The starting design is a 66-residue minibinder with three helices, modelled against a bacterial transcriptional regulator of the Rrf2 family. Every structure and outcome described here comes from prediction, and none from a binding experiment.

Target: MLVPPKKGQYALRAVYELAKRSGQGPTKISAIATAQAIPHRFLEVILHQLKGSGLVQSKRGFYGGYVLAKSPQEITVGDVLRYVHKDPPLTECVACISQQSCPFAGNCAFSVMWQKVKTAAFDIYDSTTLQDLLDDHMSAGMLNPVPVA

Starting design: QSYDDMSPSEQAVWIVVFNRALKDDEYEIEEAERIMRDALSPAELDAAYRTVDEELARMEAILAAQ

Here is the predicted structure of the unmutated complex.
Amino acid sequence: MLVPPKKGQYALRAVYELAKRSGQGPTKISAIATAQAIPHRFLEVILHQLKGSGLVQSKRGFYGGYVLAKSPQEITVGDVLRYVHKDPPLTECVACISQQSCPFAGNCAFSVMWQKVKTAAFDIYDSTTLQDLLDDHMSAGMLNPVPVA
Amino acid sequence: QSYDDMSPSEQAVWIVVFNRALKDDEYEIEEAERIMRDALSPAELDAAYRTVDEELARMEAILAAQ
């Protein structure tokens, strides 16, 4: 799997927006939906799931909304994708033409290869923080890259 | 009504709509449908699936317009 399913992509958009606003207080769901072009009801479902993961917290009240539970440097793309795609587990085939149902019941000639592809993809996802995404976007459109000290 | 304020069977309706509209996770659909079957009478289950059909059609139109 080189590109995650749409659910994972929407989840990444949501947490990216929260990372972008980190330290600025809670963000209203409508602001996230507008900024990242996510259908509002879908975003409600996604944020509910992300609260269950411990990656996101909600705050109630007029000034309420959503915040990241950790700094953008502490959350990887892999953390987000692994949670929203936890069923099936990481060891299951992904993007198979049989979708979520395997006609071979684990006796598949290709499963080891697909697992290697999944592992290689997660090596990238687990080494990419939300802060890295913010920094990369700023470098692509701005002046100086932020040096690593 | 906010998704967070819905009952588990009402939330399960939206899990089905969400995953079918995105053509995503069959396992999450199967679990949501089990929750609906366990919590709802046959008449209520029929009504829930009519809601799924209506909301899925509406959501697919929204996604197609993007």

The binder lies along a helical stretch of the target running from R41 to K51. Its N-terminal loop meets this stretch through Q1, Y3 and D4, while its first helix sets W14 against target R41 and gathers F18, A21 and L22 around target F42. Further along the binder, D24 and E28 make polar contacts near the target's N-terminus, Y27 rests on target P88, and M59 reaches target P39 and F42 from the third helix. Each step is compared with the working design, the best one so far, which is initially the starting design.

## Step 1: Q1→R/Y3→G

Both substitutions fall in the binder's N-terminal loop, where Q1 makes a backbone hydrogen bond to target R41, and Y3 makes one to E44 while packing against E44, V45 and H48. The variant is predicted to bind far worse and is discarded. It has no reliable pose from which to read contacts. Glycine removes the ring and loosens the backbone, and arginine brings a positive charge near R41, so either could contribute.

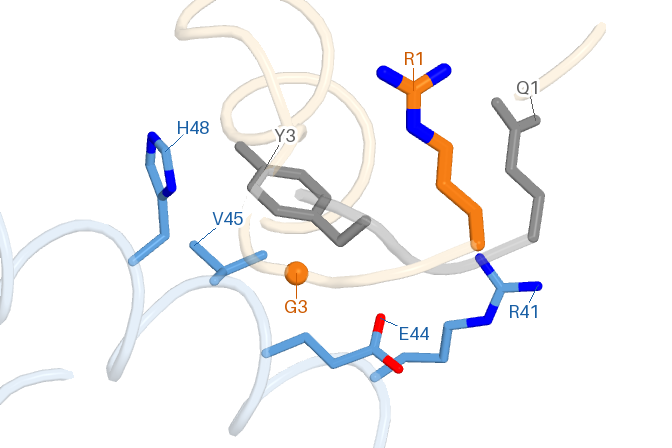
Q1→R and Y3→G beside target R41, E44, V45 and H48, with old side chains in gray, new ones in orange and target residues in blue. Only one of the repeated predictions is pictured each time, with dashes for its possible hydrogen bonds; the description keeps to bonds found in a majority of the models.

## Step 2: W14→Q/L22→V

In the first helix, W14 lies against target R41, and L22 touches target K6, Y10 and F42. Predicted binding is about the same with both replaced, and the working design stays as it is. Q14 still meets R41, while the shorter V22 keeps K6 and F42 but not Y10. Elsewhere, binder F18 picks up Y10, binder E30 hydrogen-bonds to target Q100, and binder Y3 loses its backbone bond to E44. These shifts may offset one another, and neither large side chain appears indispensable.

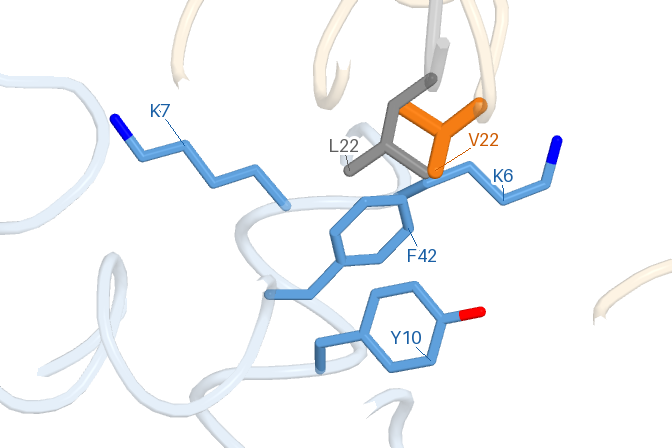
L22→V with target K6, K7, Y10 and F42.

## Step 3: D4→N/Y27→M

Binder D4 hydrogen-bonds to target H48 and forms a salt bridge with K51, while Y27, in the second helix, rests on target P88. The result is a large predicted loss, and the pair is dropped. The binder cannot be placed with confidence. Asparagine resembles aspartate in shape but lacks the charge for a salt bridge, which offers one explanation, although the loss of the Y27 ring may matter as well.

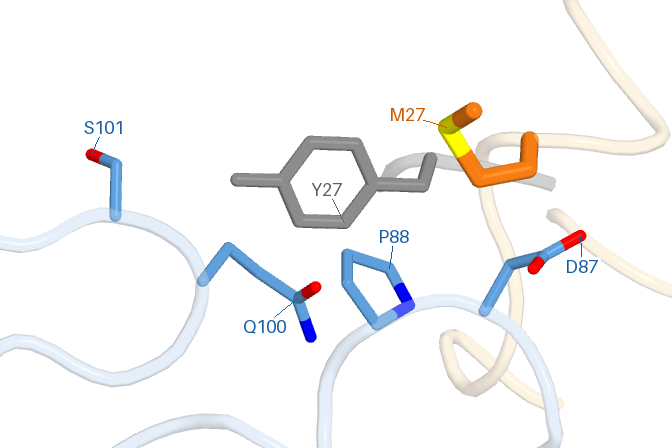
Y27→M near target D87, P88, Q100 and S101.

## Step 4: Y3→S

This substitution acts on binder Y3 alone, whose ring lies across target E44, V45 and H48. Predicted binding is much weaker, so serine is not kept. Again no trustworthy pose emerges. Serine can offer the same backbone hydrogen bond but covers little surface, which suggests that the loop depends on the bulk of the ring. Removing that ring could by itself account for step 1.

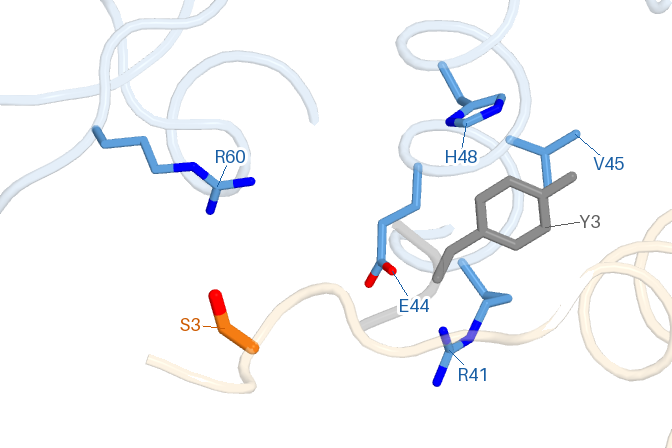
Y3→S, overlaid on the earlier design's pose, with target R41, E44, V45, H48 and R60.

## Step 5: Y3→F

Phenylalanine removes only the hydroxyl from binder Y3, the residue that packs on target E44, V45 and H48. This variant is predicted to bind worse and is set aside. F3 retains the backbone bond to E44 and the contacts with V45 and H48, but no longer packs against E44. That lost contact may explain the decline, which is milder than with serine.

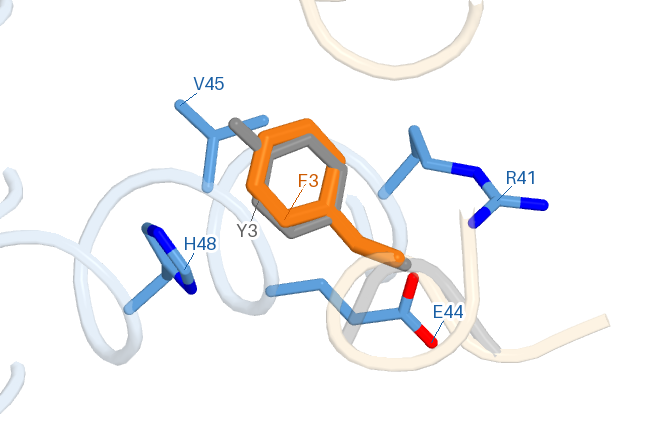
Y3→F with target R41, E44, V45 and H48.

## Step 6: Y3→F/F18→M

The same substitution at position 3 is now paired with one in the first helix, where F18 contacts target K7, F42, V45 and I46. Together they give a predicted gain, and the variant becomes the working design. M18 reaches the same target residues as F18 did, and F3 packs on E44, V45 and H48, though without the backbone bond. Since this variant differs from step 5 only at position 18, the gain points to methionine. Its flexible, unbranched chain may fit this largely nonpolar patch more comfortably than a rigid ring.

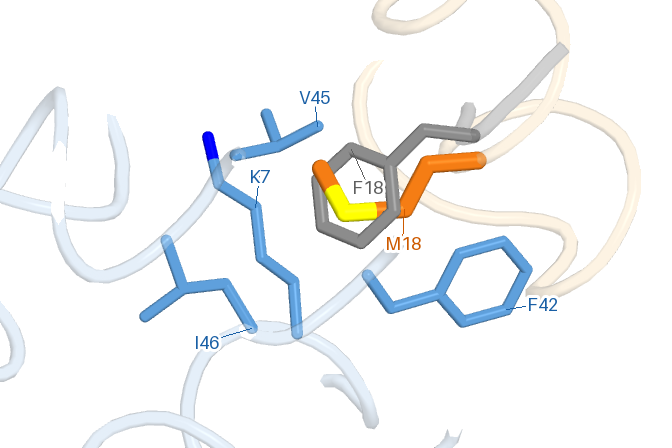
F18→M among target K7, F42, V45 and I46.

## Step 7: M59→Y

In the working design, M59 of the third helix packs only against target F42. With tyrosine here, predicted binding is stronger, and the substitution is carried forward. Y59 touches both P39 and F42, and binder F3 recovers its backbone bond to E44. Aromatic rings pack well against proline and phenylalanine, so the broader side chain probably covers this edge of the site more fully.

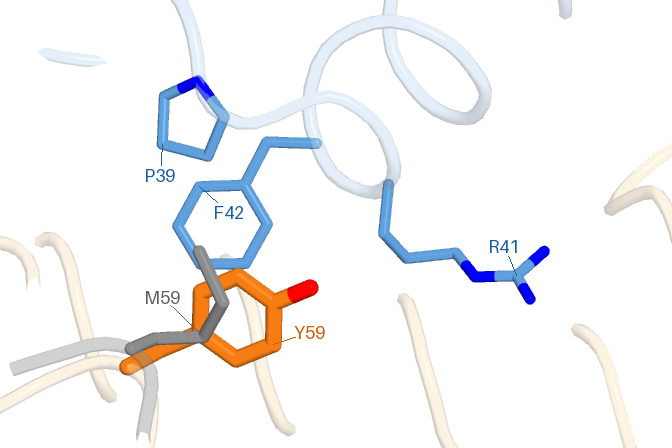
M59→Y beside target P39, R41 and F42.

## Step 8: S2→Y/W14→D

Binder S2 only grazes target R41 and E44, whereas W14 packs against R41. The pair is predicted to bind much worse and is not retained. New contacts do form: Y2 packs on target R60 and hydrogen-bonds to Y66, and D14 makes a salt bridge with R41. However, binder Q1 loses its backbone bond to R41. The tyrosine may displace the loop, or an exposed salt bridge may poorly repay the loss of tryptophan's surface; the two effects cannot be separated.

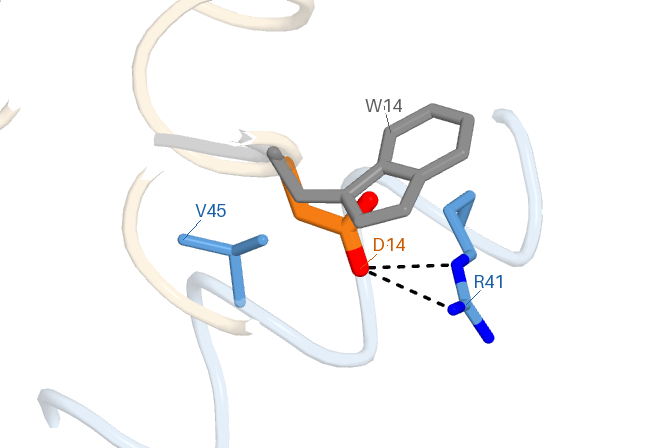
W14→D with target R41 and V45.

## Step 9: D24→W/E28→L

Binder D24 packs on target P5 and hydrogen-bonds to the backbone of K6 and K7, while E28 forms a salt bridge with K7 and a hydrogen bond with Q49. Replacing both brings a large predicted loss, leaving the working design unchanged. W24 lies against target P5, H85 and L90, and L28 against D87, but the polar bonds of both acids are gone. Added nonpolar contact seems a poor replacement beside this lysine-bearing part of the target.

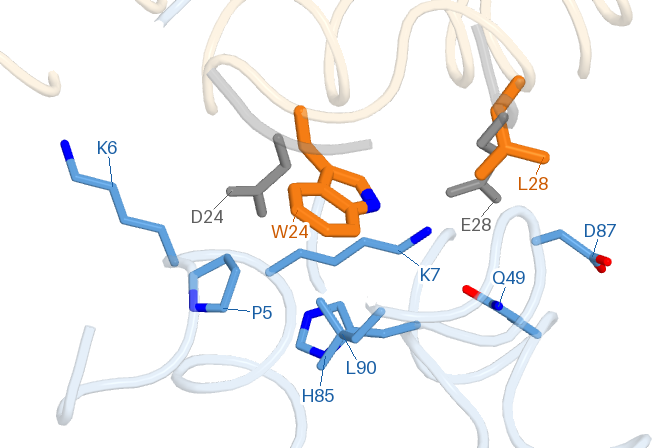
D24→W and E28→L with target P5, K6, K7, Q49, H85, D87 and L90.

## Step 10: M18→I

Isoleucine replaces binder M18, which spans target K7, F42, V45 and I46. Predicted binding is weaker, and methionine stays. I18 keeps the nonpolar partners but loses K7, plausibly because its branched chain has less reach. Contact with K7 cannot be the whole requirement, however, since phenylalanine also made it, so shape probably matters too.

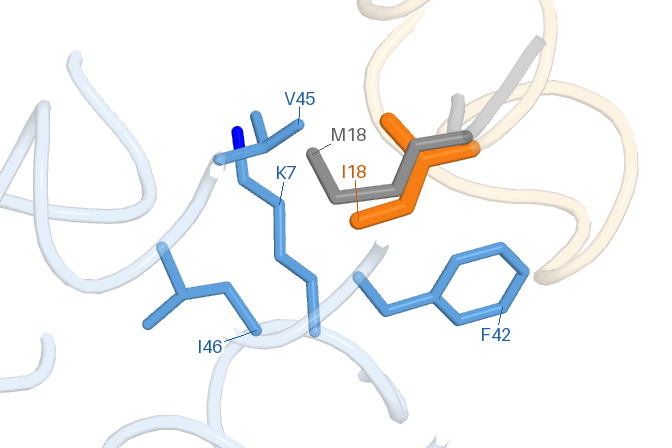
M18→I with target K7, F42, V45 and I46.

## Step 11: S2→A/M18→K

Here the lightly contacting binder S2 changes together with M18, the residue set among target K7, F42, V45 and I46. The variant is predicted to bind far worse and is discarded. A2 remains marginal, and K18 touches F42, V45 and I46 but not K7. Binder L22 also loses K7, and binder E28 its bond to Q49. A positive charge in a nonpolar patch, next to a target lysine, is the likelier cause, though alanine is not tested separately.

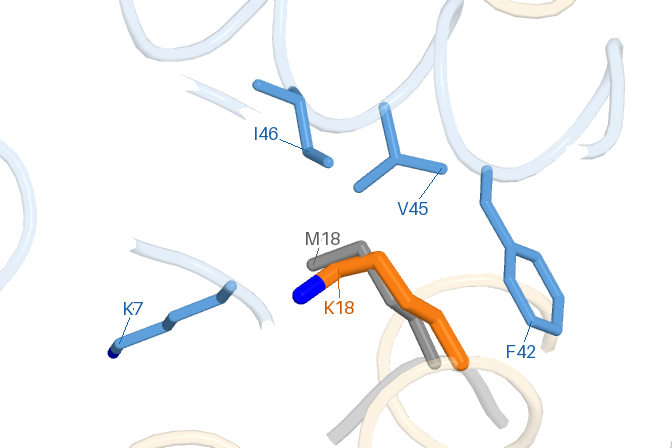
M18→K with target K7, F42, V45 and I46.

## Step 12: S2→L/V17→N

Both binder residues are peripheral, with S2 brushing target R41 and E44, and V17, in the first helix, brushing F42. A large predicted loss follows, and neither substitution is kept. L2 and N17 are just as peripheral, and binder Y27 loses its contact with target D87. The contacts do little to explain so large an effect, though asparagine could unsettle the helix or its packing within the binder.

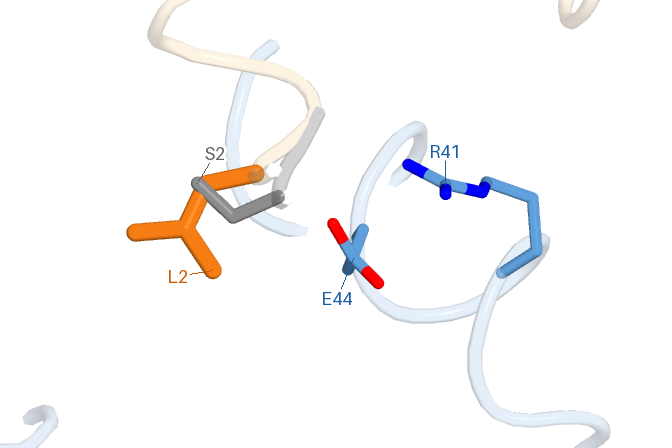
S2→L near target R41 and E44.

## Step 13: M18→I/L63→Y

Isoleucine again replaces binder M18 at target K7, F42, V45 and I46, this time alongside a change to L63, which lies in the third helix just within reach of target Y10, P39 and F42. Predicted binding is much weaker, so the working design stands. I18 again misses K7, and Y63 packs on P39. Backbone bonds from binder F3 to E44 and from binder D24 to K6 disappear. The loss exceeds that of step 10, suggesting that the bulky tyrosine adds a cost, perhaps by shifting the binder.

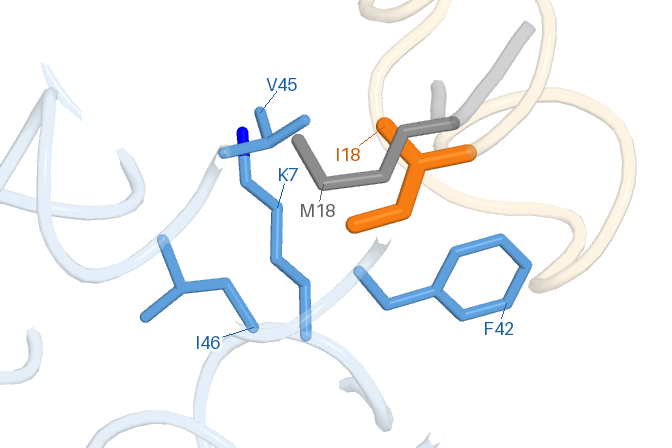
M18→I, from the paired variant, with target K7, F42, V45 and I46.

## Step 14: Q1→N

Binder Q1, which makes a backbone hydrogen bond to target R41, is shortened to asparagine. Predicted binding is essentially unchanged, and Q1 is retained. N1 makes the same bond, consistent with a contact that depends little on side-chain length. Binder F3 loses its backbone bond to E44 at no evident cost.

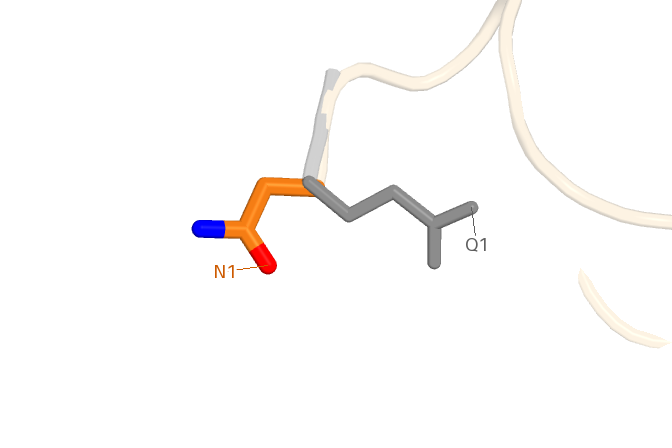
Q1→N, with no target residue near enough to be drawn.

## Step 15: F3→Y

This substitution restores the hydroxyl to binder F3, which packs on target E44, V45 and H48 and makes a backbone bond to E44. The variant is predicted to bind about as well, so the working design keeps F3. Y3 makes the same contacts, and binder D24 gains packing against target K6. The preference for tyrosine in step 5 therefore seems to depend on context; with M18 and Y59 present, either ring serves.

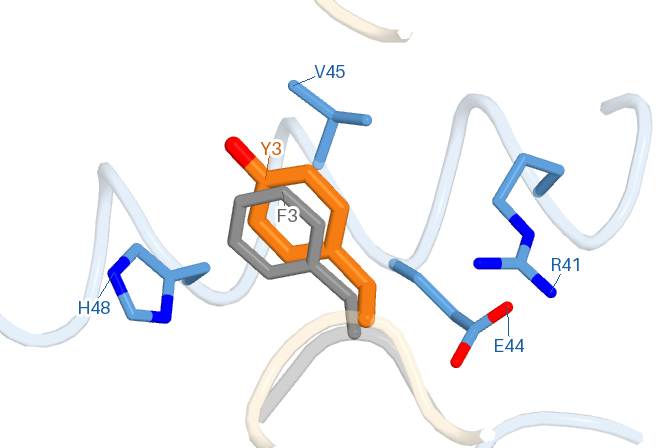
F3→Y with target R41, E44, V45 and H48.

## Step 16: A21→I/E28→M

Binder A21 sits against target F42, and E28 bonds to target K7 and Q49. The combination produces a large predicted loss and is not adopted. I21 still contacts F42, but M28 only skims K7 and D87, and binder D25 takes up a salt bridge with K7. As in step 9, the loss accompanies removal of E28, although isoleucine may also crowd a space suited to alanine.

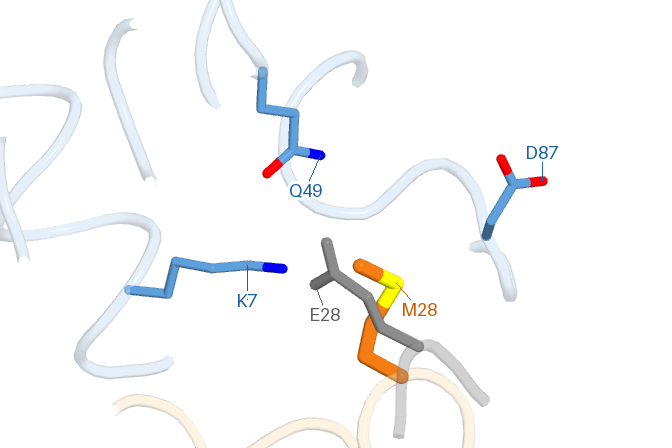
E28→M with target K7, Q49 and D87.

## The final design and its site

The best design overall is the one from step 7, which carries Y3→F/F18→M/M59→Y. It is predicted to bind far better than the starting design, and its interface is modelled with confidence.

Final design: QSFDDMSPSEQAVWIVVMNRALKDDEYEIEEAERIMRDALSPAELDAAYRTVDEELARYEAILAAQ

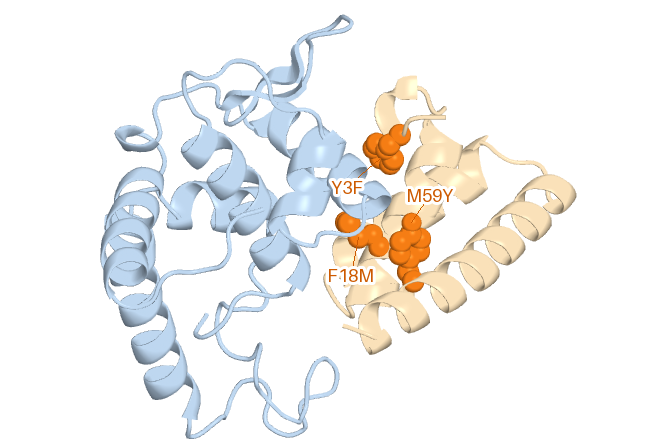
The whole final complex, with the target in pale blue, the binder in pale orange and side chains that differ from the start as orange spheres.

The predictions favor a binder that covers the nonpolar patch around target F42, V45 and I46. Methionine suits binder position 18 better than phenylalanine or isoleucine, and tyrosine at position 59 extends the cover to target P39. Position 3 needs an aromatic ring over target V45 and H48, with either phenylalanine or tyrosine acceptable in the final setting. Around this center, the predictions favor keeping binder D4 by target H48 and K51, D24 by the K6 and K7 backbone, and E28 by K7 and Q49, although each acid was changed only in combination.

Binder positions 1, 14 and 22 appear more tolerant, accepting asparagine, glutamine and valine respectively. The predictions argue against a small residue at position 3 and, less directly, against lysine at 18, tyrosine at 63, and nonpolar replacements for the acids facing target K7.